User: The target is a bacterial glyoxalase/bleomycin resistance protein/dioxygenase.

Target sequence: MKIEHFACQVADADAVASWYSQHLGFTVKRSGEAGYPMHFLLDQSGEVMIEFYTNPSIETPVYSAMNPLVFHIAFVCDDPETTTTRLCAAGAALVSGPDETAAGDKLAMLRDPWGLAIQLCQRATPML

Starting antibody Fv, numbered sequentially along each chain: VH: QVQLQESGPGLVKPSETLSLTCTVSGFSVKSYALHWVRQAPGKGLEWLGVIFTGGKTDYNTPFTSRLTISVDTSKNQFSLKLSSVTAADTAVYYCARFDADYFDHWGQGTLVTVSS VL: EIVLTQSPDFQSVTPKEKVTITCRASQSVLSNLHWYQQKPDQSPKLLIKHATTLESGIPSRFSGSGSGTDFTLTINSLEAEDAATYYCQQALELPWTFGQGTKLEIK

Co-folded model of the target and the binder:
């Protein structure tokens, strides 16, 4: 088994898709019809997707109220300091870091403009 | 300093395979999605395909049966092979790098002529 | 596939004039549209990213506007060095596509 995608209910799937494409280099692989905004976003590896949708029948979580340790999405990142500055200028918010761990990993936790927790990971030894 | 440079034969016979290499410096081929784009003489830009950081490829529909994009991480290079060429494949070929969702750096381009 | 249609295909222009080039997408590309300049015998060069954001080092006489399906590149007070072909490009959805190009020549 390998991960094909995971999915998130969001308030504005079009705006979310645009933001992740512009700032994290995601590519829309497939979209839904008008009146049901949905986008499958392919990450830069070409192997994993995130599905963002705005289903009017489903309540959108208040992501900013969820502790980042309950749920977050982590990305491989070559320069967490520069990337944090850039994403915050694009409407993200810094939660913690970038900090170096005892193992030499540099980690930063942010929230995207909709409050979803995202983590930037620069590992001393790549795990993937 | 980020640089990309195309290399390969400038003349290819019909029905043979067009083969180009892009040598990059200032970044690792493993860290960016890498693309080939071409431009026929007097025509517009045409996206050919991409190799993603995980090694997966995606090709523009007209090229799915003829195009192969591959990477050589030990040489910091990526390449294009286009089989069964015709005169319609005569073009300037560019390698290019994506920064998030736009082409931030291009190679200088190399003209490949397909002629009998 | 998202088709981008530019207008005009060609324009002969005089220095100091305002030039407007349009790009229309066959379906929404949100704001994921970029503009490139290509001078004769040169590689394309990024001018504007994400419809409106001027790339670093690009003169302020260039500007972009639009979202969704209709986009505009504007050159205020054209200079002789702006004689080039201009392309829009969408990067929202594979396959990535370019407009057919708009060639500007100095009169």
């Amino acid at each position: 088994m390998k991960i094909e995608h995971f999915a998130c209910q969001v308030a504005d799937a079009d705006a979310v898709a645009s933001w992740y494409s512009q700032h994290l280099g995601f590519t829309v692989k497939r979209s839904g019809e008008a009146g049901y905004p949905m986008h499958f976003l392919l990450d830069q590896s070409g192997e994993v997707m995130i599905e963002f949708y705005t289903n009017p029948s489903i309540e959108t979580p208040v992501y900013s109220a969820m502790n980042p340790l309950v749920f977050h999405i982590a990305f491989v990142c070559d320069d967490p300091e520069t990337t944090t500055t850039r994403l915050c200028a694009a409407g993200a918010a810094l939660v913690s870091g970038p900090d170096e761990t005892a193992a030499g990993d540099k980690l930063a936790m942010l929230r995207d403009p909709w409050g979803l927790a995202i983590q930037l990971c620069q590992r001393a030894t790549p795990m993937l | 300093q980020v640089q990309l440079q195309e290399s390969g034969p400038g003349l290819v016979k019909p029905s043979e395979t067009l083969s180009l290499t892009c040598t990059v410096s200032g970044f690792s081929v493993k860290s960016y999605a890498l693309h080939w784009v071409r431009q026929a003489p007097g025509k517009g830009l045409e996206w050919l395909g991409v190799i993603f950081t995980g090694g997966k490829t995606d090709y523009n529909t007209p090229f799915t049966s003829r195009l192969t994009i591959s990477v050589d991480t030990s040489k910091n290079q990526f390449s294009l092979k286009l089989s069964s060429v015709t005169a319609a494949d005569t073009a300037v070929y560019y390698c290019a790098r994506f920064d998030a969702d736009y082409f931030d750096h291009w190679g200088q381009g190399t003209l490949v002529t397909v002629s009998s | 596939e998202i088709v981008l249609t530019q207008s005009p295909d060609f324009q002969s222009v005089t220095p100091k004039e305002k030039v407007t080039i349009t790009c229309r997408a066959s379906q929404s590309v949100l704001s994921n549209l970029h503009w490139y300049q290509q001078k004769p015998d040169q590689s394309p060069k990024l001018l504007i990213k994400h419809a409106t954001t001027l790339e670093s080092g690009i003169p302020s006489r260039f500007s972009g506007s639009g979202s969704g399906t209709d986009f505009t590149l504007t050159i205020n007070s054209l200079e002789a060095e702006d004689a080039a072909t201009y392309y829009c490009q969408q990067a929202l959805e594979l396959p990535w596509t370019f407009g057919q190009g708009t060639k500007l020549e100095i009169k």

Model: Every structure here, and every gain, loss or lack of change in binding, is a computational estimate rather than a measurement.

User: Round 1 is H:D58→E, where H: and L: mark the binder's heavy and light chains and target residues have no prefix. This CDR-H2 aspartate forms a salt bridge with K29. How does binding shift, if at all?

Model: Predicted binding doesn't shift appreciably. Glutamate keeps the charge and the salt bridge, so its extra length seems immaterial. The starting design remains the template, the best design so far.

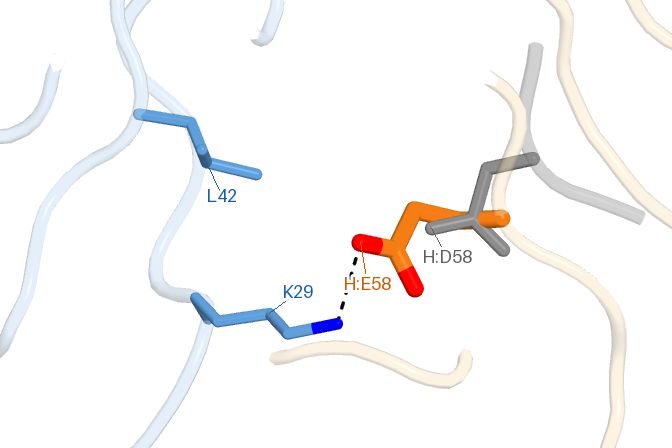
H:D58→E beside K29 and L42, with the old side chain gray, the new one orange and target residues blue. Only one of the repeated predictions is pictured each time, with dashes for its possible hydrogen bonds; the text follows the consensus of the predictions, so the two can differ.

User: In CDR-L3, L:L92 rests against V28 and shares a backbone hydrogen bond with it. Could L:L92→I cost the binder some grip?

Model: Yes, the predicted grip loosens, so leucine stays. No reliable pose emerges, leaving the cause uncertain, though isoleucine's branching next to the backbone may fit this loop poorly.

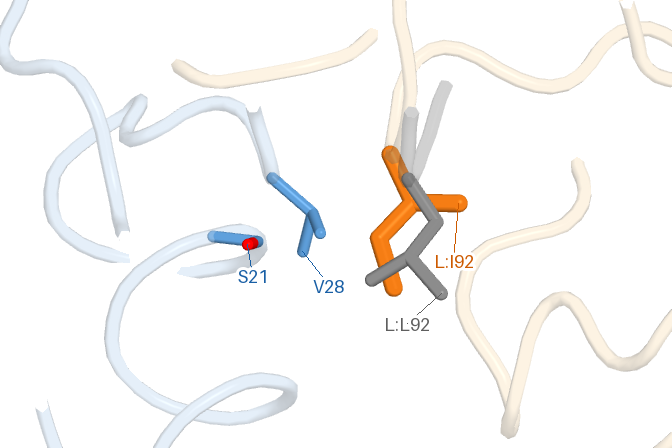
L:L92→I with target residues S21 and V28.

User: Nearby, L:L94 lies against T27. What does L:L94→I do to binding?

Model: Nothing notable; modelled binding holds steady. Isoleucine also touches T27, suggesting that either hydrophobic shape serves here. The template is unchanged.

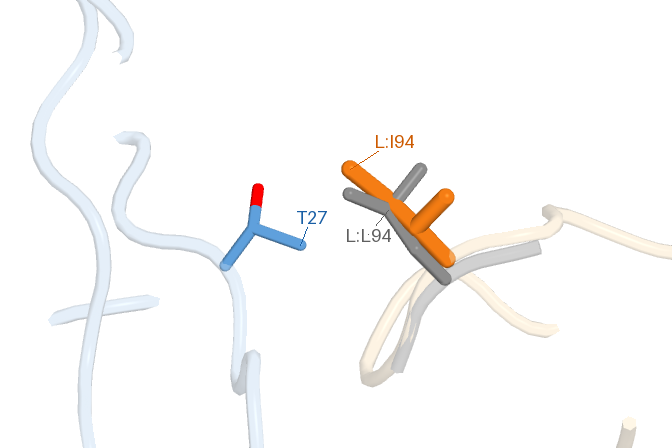
L:L94→I next to the target's T27.

User: Round 4 returns to the aspartate paired with K29. Is binding gained or reduced with H:D58→G?

Model: Neither; it is predicted to be about the same. Glycine makes no lasting target contact, so the salt bridge apparently adds little, perhaps because water competes for both charges. The template keeps aspartate.

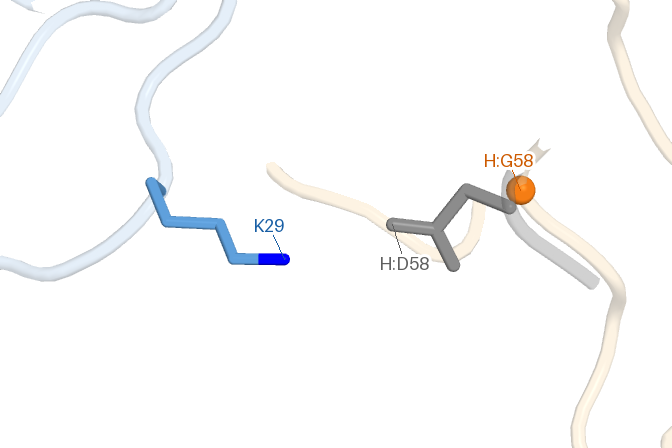
H:D58→G shown with the target's K29.

User: L:L92→F replaces the leucine that touches and hydrogen-bonds to V28. Would this variant be preferred over the template?

Model: Yes, it is predicted to bind far better and becomes the template. Phenylalanine settles against H39, and the backbone bond with V28 passes to L:L94. H:F52 also gains contact with T27, while H:K56 comes near the like-charged K2. The aromatic ring probably reaches a surface that leucine and isoleucine cannot cover as well.

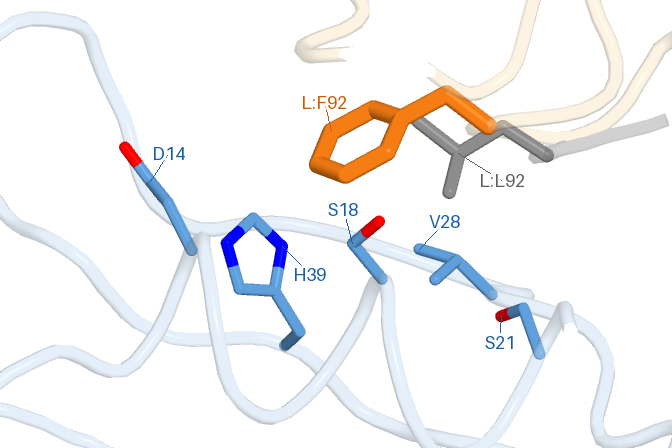
L:L92→F among target residues D14, S18, S21, V28 and H39.

User: In CDR-L2, L:H50 leans on Q22. Can you tell me how binding shifts with L:H50→Q?

Model: It shifts sharply downward in the prediction, and histidine stays. There is no dependable pose to explain why, but flexible glutamine may be a poor replacement for a flat ring against Q22.

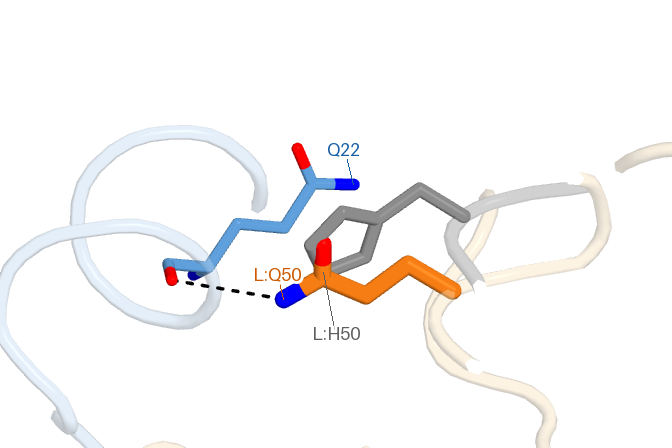
L:H50→Q beside the target's Q22.

User: L:W96 in CDR-L3 contacts T27. Could L:W96→G loosen the binder's hold?

Model: Yes, the modelled hold loosens greatly, so tryptophan is kept. Glycine has no stable contact, H:F52 leaves T27, and L:F92 leaves H39. Hydrogen bonds appear from H:K56 to G46, L:S31 to S18 and L:F92 to V28, without compensating. Such scattered changes suggest that the bulky ring helps position loops from both chains.

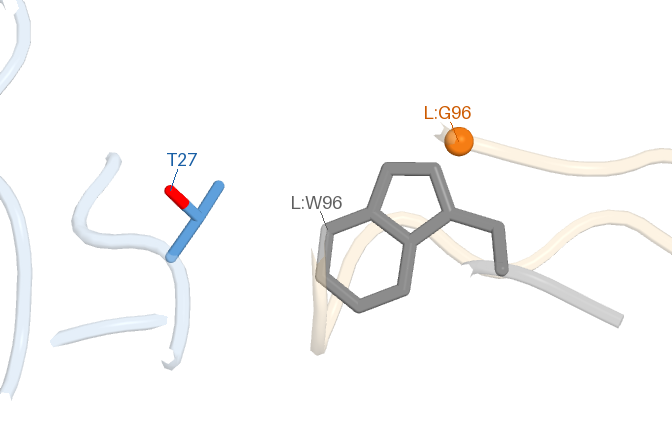
L:W96→G with target residue T27.

User: H:G54 in CDR-H2 shares a backbone hydrogen bond with S45, in a target loop. What does H:G54→L do?

Model: It weakens computed binding severely and is dropped. No trustworthy pose results. Glycine may permit a backbone turn or close approach that leucine cannot.

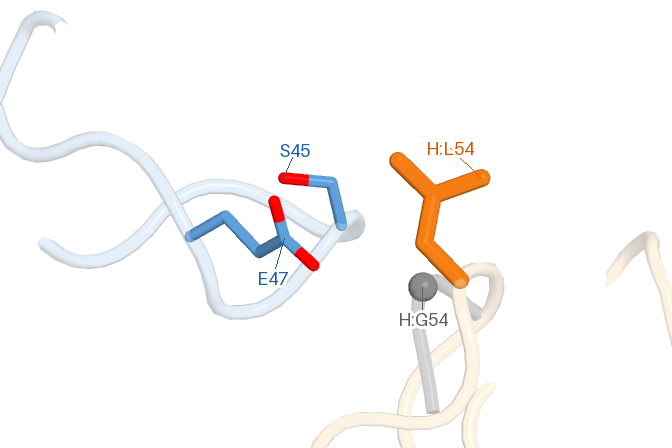
H:G54→L near target residues S45 and E47.

User: Round 9 revisits the histidine against Q22. Is binding gained or reduced with L:H50→T?

Model: Greatly reduced, by prediction, and the template stands. The pose is again uncertain, but two polar replacements faring badly suggests that polarity alone cannot stand in for histidine's shape.

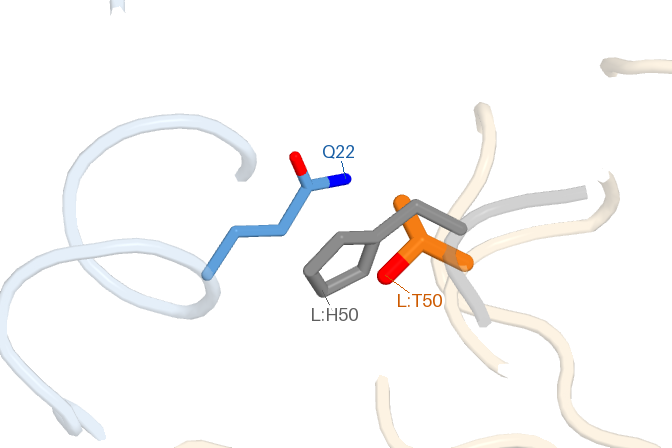
L:H50→T alongside the target's Q22.

User: In CDR-H3, H:D101 sits against S21 and Q22 on a target helix. Would H:D101→G be preferred over the template?

Model: No, the template is expected to bind far better and is retained. The variant cannot be placed with confidence. Glycine may both remove useful contact and make the loop too flexible.

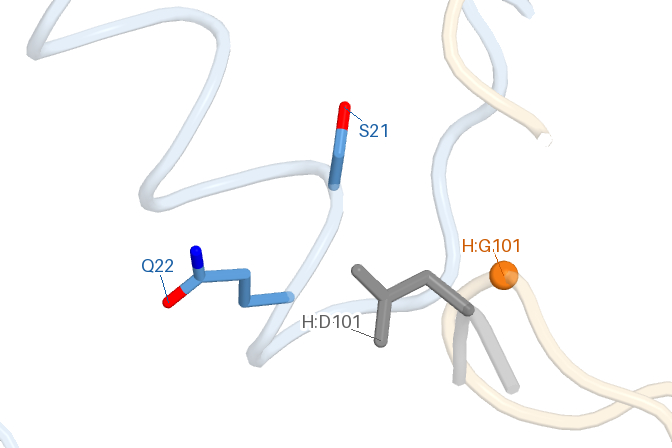
H:D101→G with target residues S21 and Q22.

User: Its neighbor H:A100 only grazes S21, Q22 and G25. How does binding shift, if at all, with H:A100→L?

Model: Predicted binding shifts upward, and the substitution joins the template. Leucine contacts Q22, H23, L24, G25 and R86, probably filling space at the helix end that alanine leaves empty.

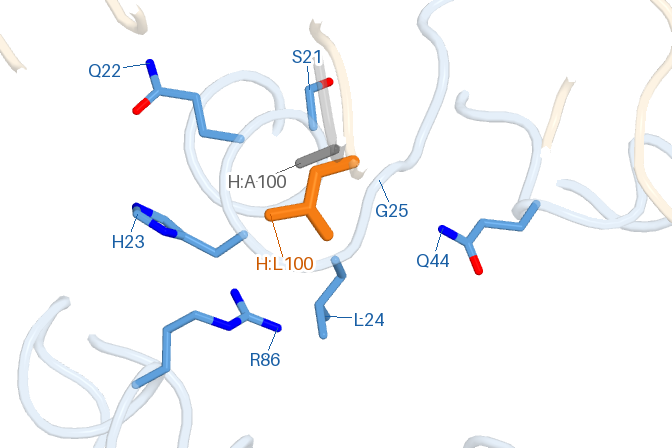
H:A100→L amid the target's S21 through G25, Q44 and R86.

User: Round 12 tries H:G54→L on this updated template, again replacing the glycine bonded to S45. Could it cost some grip?

Model: Yes, the computed grip is far looser, so glycine stays. Leucine finds no steady partner, H:T53 loses its hydrogen bond to the S45 backbone, and H:K56 moves away from E47 and K2. A side chain here seems to unsettle this whole stretch of CDR-H2.

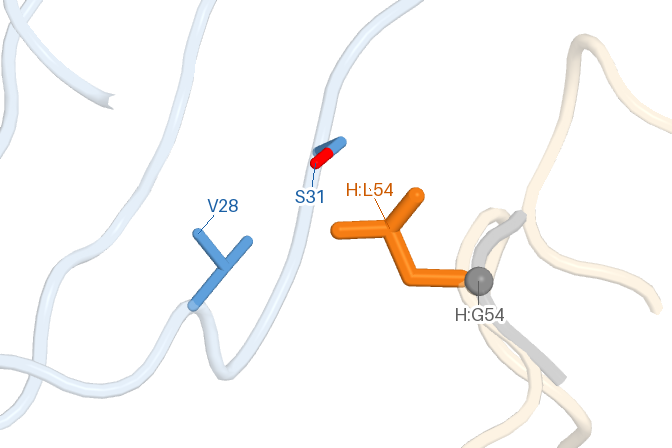
H:G54→L with the old binder overlaid on the new pose, showing target residues V28 and S31.

User: H:L100 now touches Q22 through G25, plus R86. What does H:L100→D do to binding?

Model: It weakens predicted binding, and leucine remains. Aspartate still touches Q22, H23 and G25, adding a hydrogen bond to the G25 backbone and a salt bridge with R86, while H:D101 gains contact with Q22. However, the L24 contact disappears. The new polar bonds probably fail to repay the cost of stripping water from a charge and losing hydrophobic bulk.

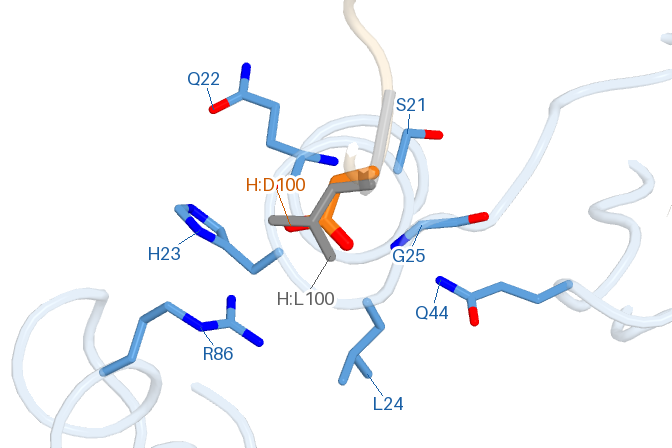
H:L100→D with the target's S21 through G25, Q44 and R86.

User: H:F98, also in CDR-H3, has no persistent target contact. Is binding gained or reduced with H:F98→R?

Model: Gained, according to the prediction, and arginine enters the template. It hydrogen-bonds to T27 and to the backbones of G25 and F26. Its long reach and multiple donors seem to outweigh three lost contacts: H:T53 with the S45 backbone, L:E93 with the target's S31 backbone, and L:W96 with T27.

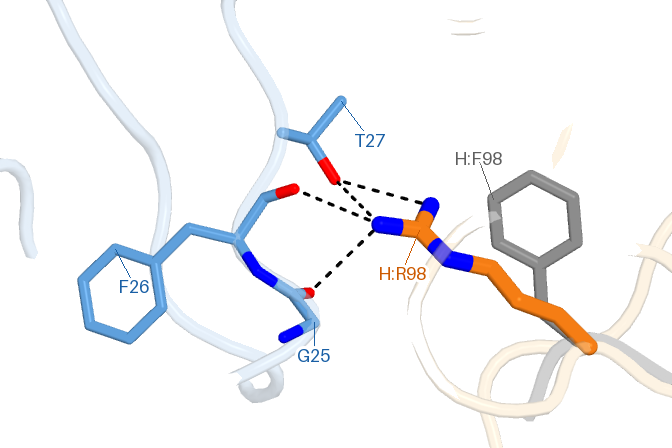
H:F98→R beside target residues G25, F26 and T27.

User: In CDR-L1, L:N32 nestles against S18 and Q22 and hydrogen-bonds to both. Would L:N32→K be preferred for engaging the target?

Model: No, the template has far better predicted binding and keeps asparagine. Lysine touches S18 and bonds to S21, but both original hydrogen bonds vanish. L:L30 also loses S18, and L:S31 loses its bond to Q22. Lysine is probably too long for a network suited to a compact amide.

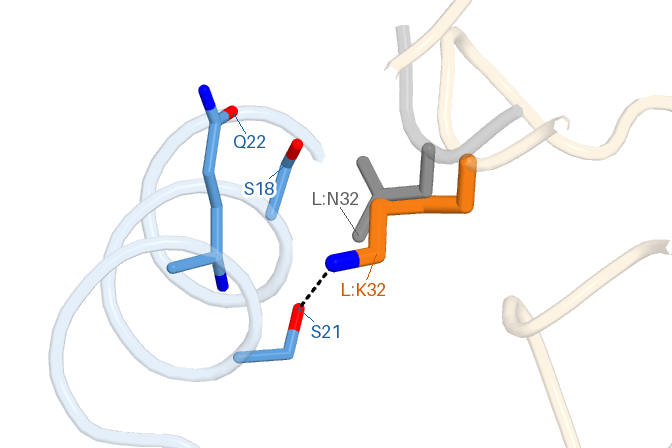
L:N32→K with target residues S18, S21 and Q22.

User: H:D58 still forms its salt bridge with K29. Does binding shift with H:D58→E on the current template?

Model: It doesn't shift notably in the prediction, so aspartate stays. Glutamate keeps the bridge and presses against K29 and L42, while H:L100 picks up contact with R86. These additions bring no evident benefit.

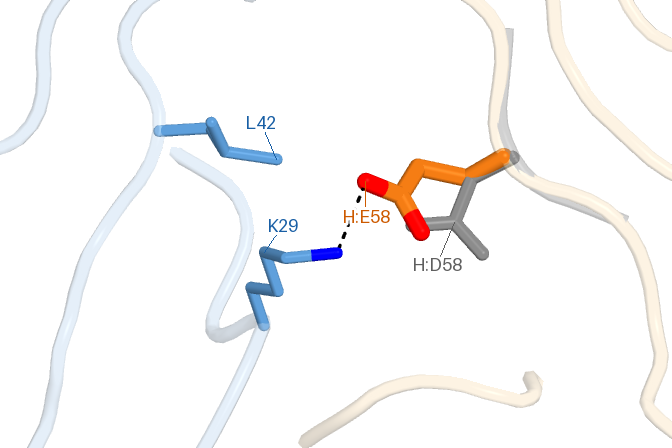
H:D58→E next to target residues K29 and L42.

User: Which design comes out best overall?

Model: The design carrying L:L92→F + H:A100→L + H:F98→R. It is predicted to bind far better than the start, with a confidently modelled interface.

Its sequence is: VH: QVQLQESGPGLVKPSETLSLTCTVSGFSVKSYALHWVRQAPGKGLEWLGVIFTGGKTDYNTPFTSRLTISVDTSKNQFSLKLSSVTAADTAVYYCARRDLDYFDHWGQGTLVTVSS VL: EIVLTQSPDFQSVTPKEKVTITCRASQSVLSNLHWYQQKPDQSPKLLIKHATTLESGIPSRFSGSGSGTDFTLTINSLEAEDAATYYCQQAFELPWTFGQGTKLEIK

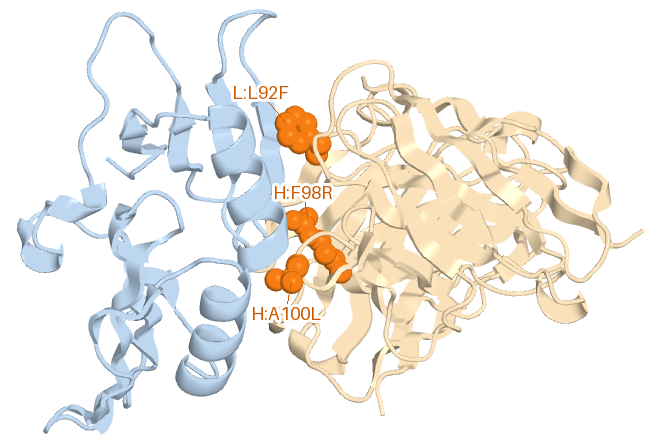
The whole final complex, with the target pale blue, the binder pale orange and side chains that differ from the start as orange spheres.

User: What does this target want from a binder?

Model: The predictions favor an aromatic ring at L:92 against H39, a sizeable hydrophobic side chain at H:100 over Q22 through G25, and a long hydrogen-bond donor at H:98 reaching G25 through T27.

They also favor keeping the ring of L:H50, the short amide of L:N32 and the aspartate H:D101 along the helix bearing S18, S21 and Q22. H:G54 suits the S45 loop, and L:W96 probably matters as structural support, since the best design lacks its T27 contact. H:58 tolerates glutamate or glycine, and L:94 tolerates isoleucine.

They disfavor bulk at H:54, glycine at L:96 or H:101, isoleucine at L:92, lysine at L:32, and glutamine or threonine at L:50. At H:100, they argue against trading hydrophobic packing for a negative charge, even when a salt bridge forms.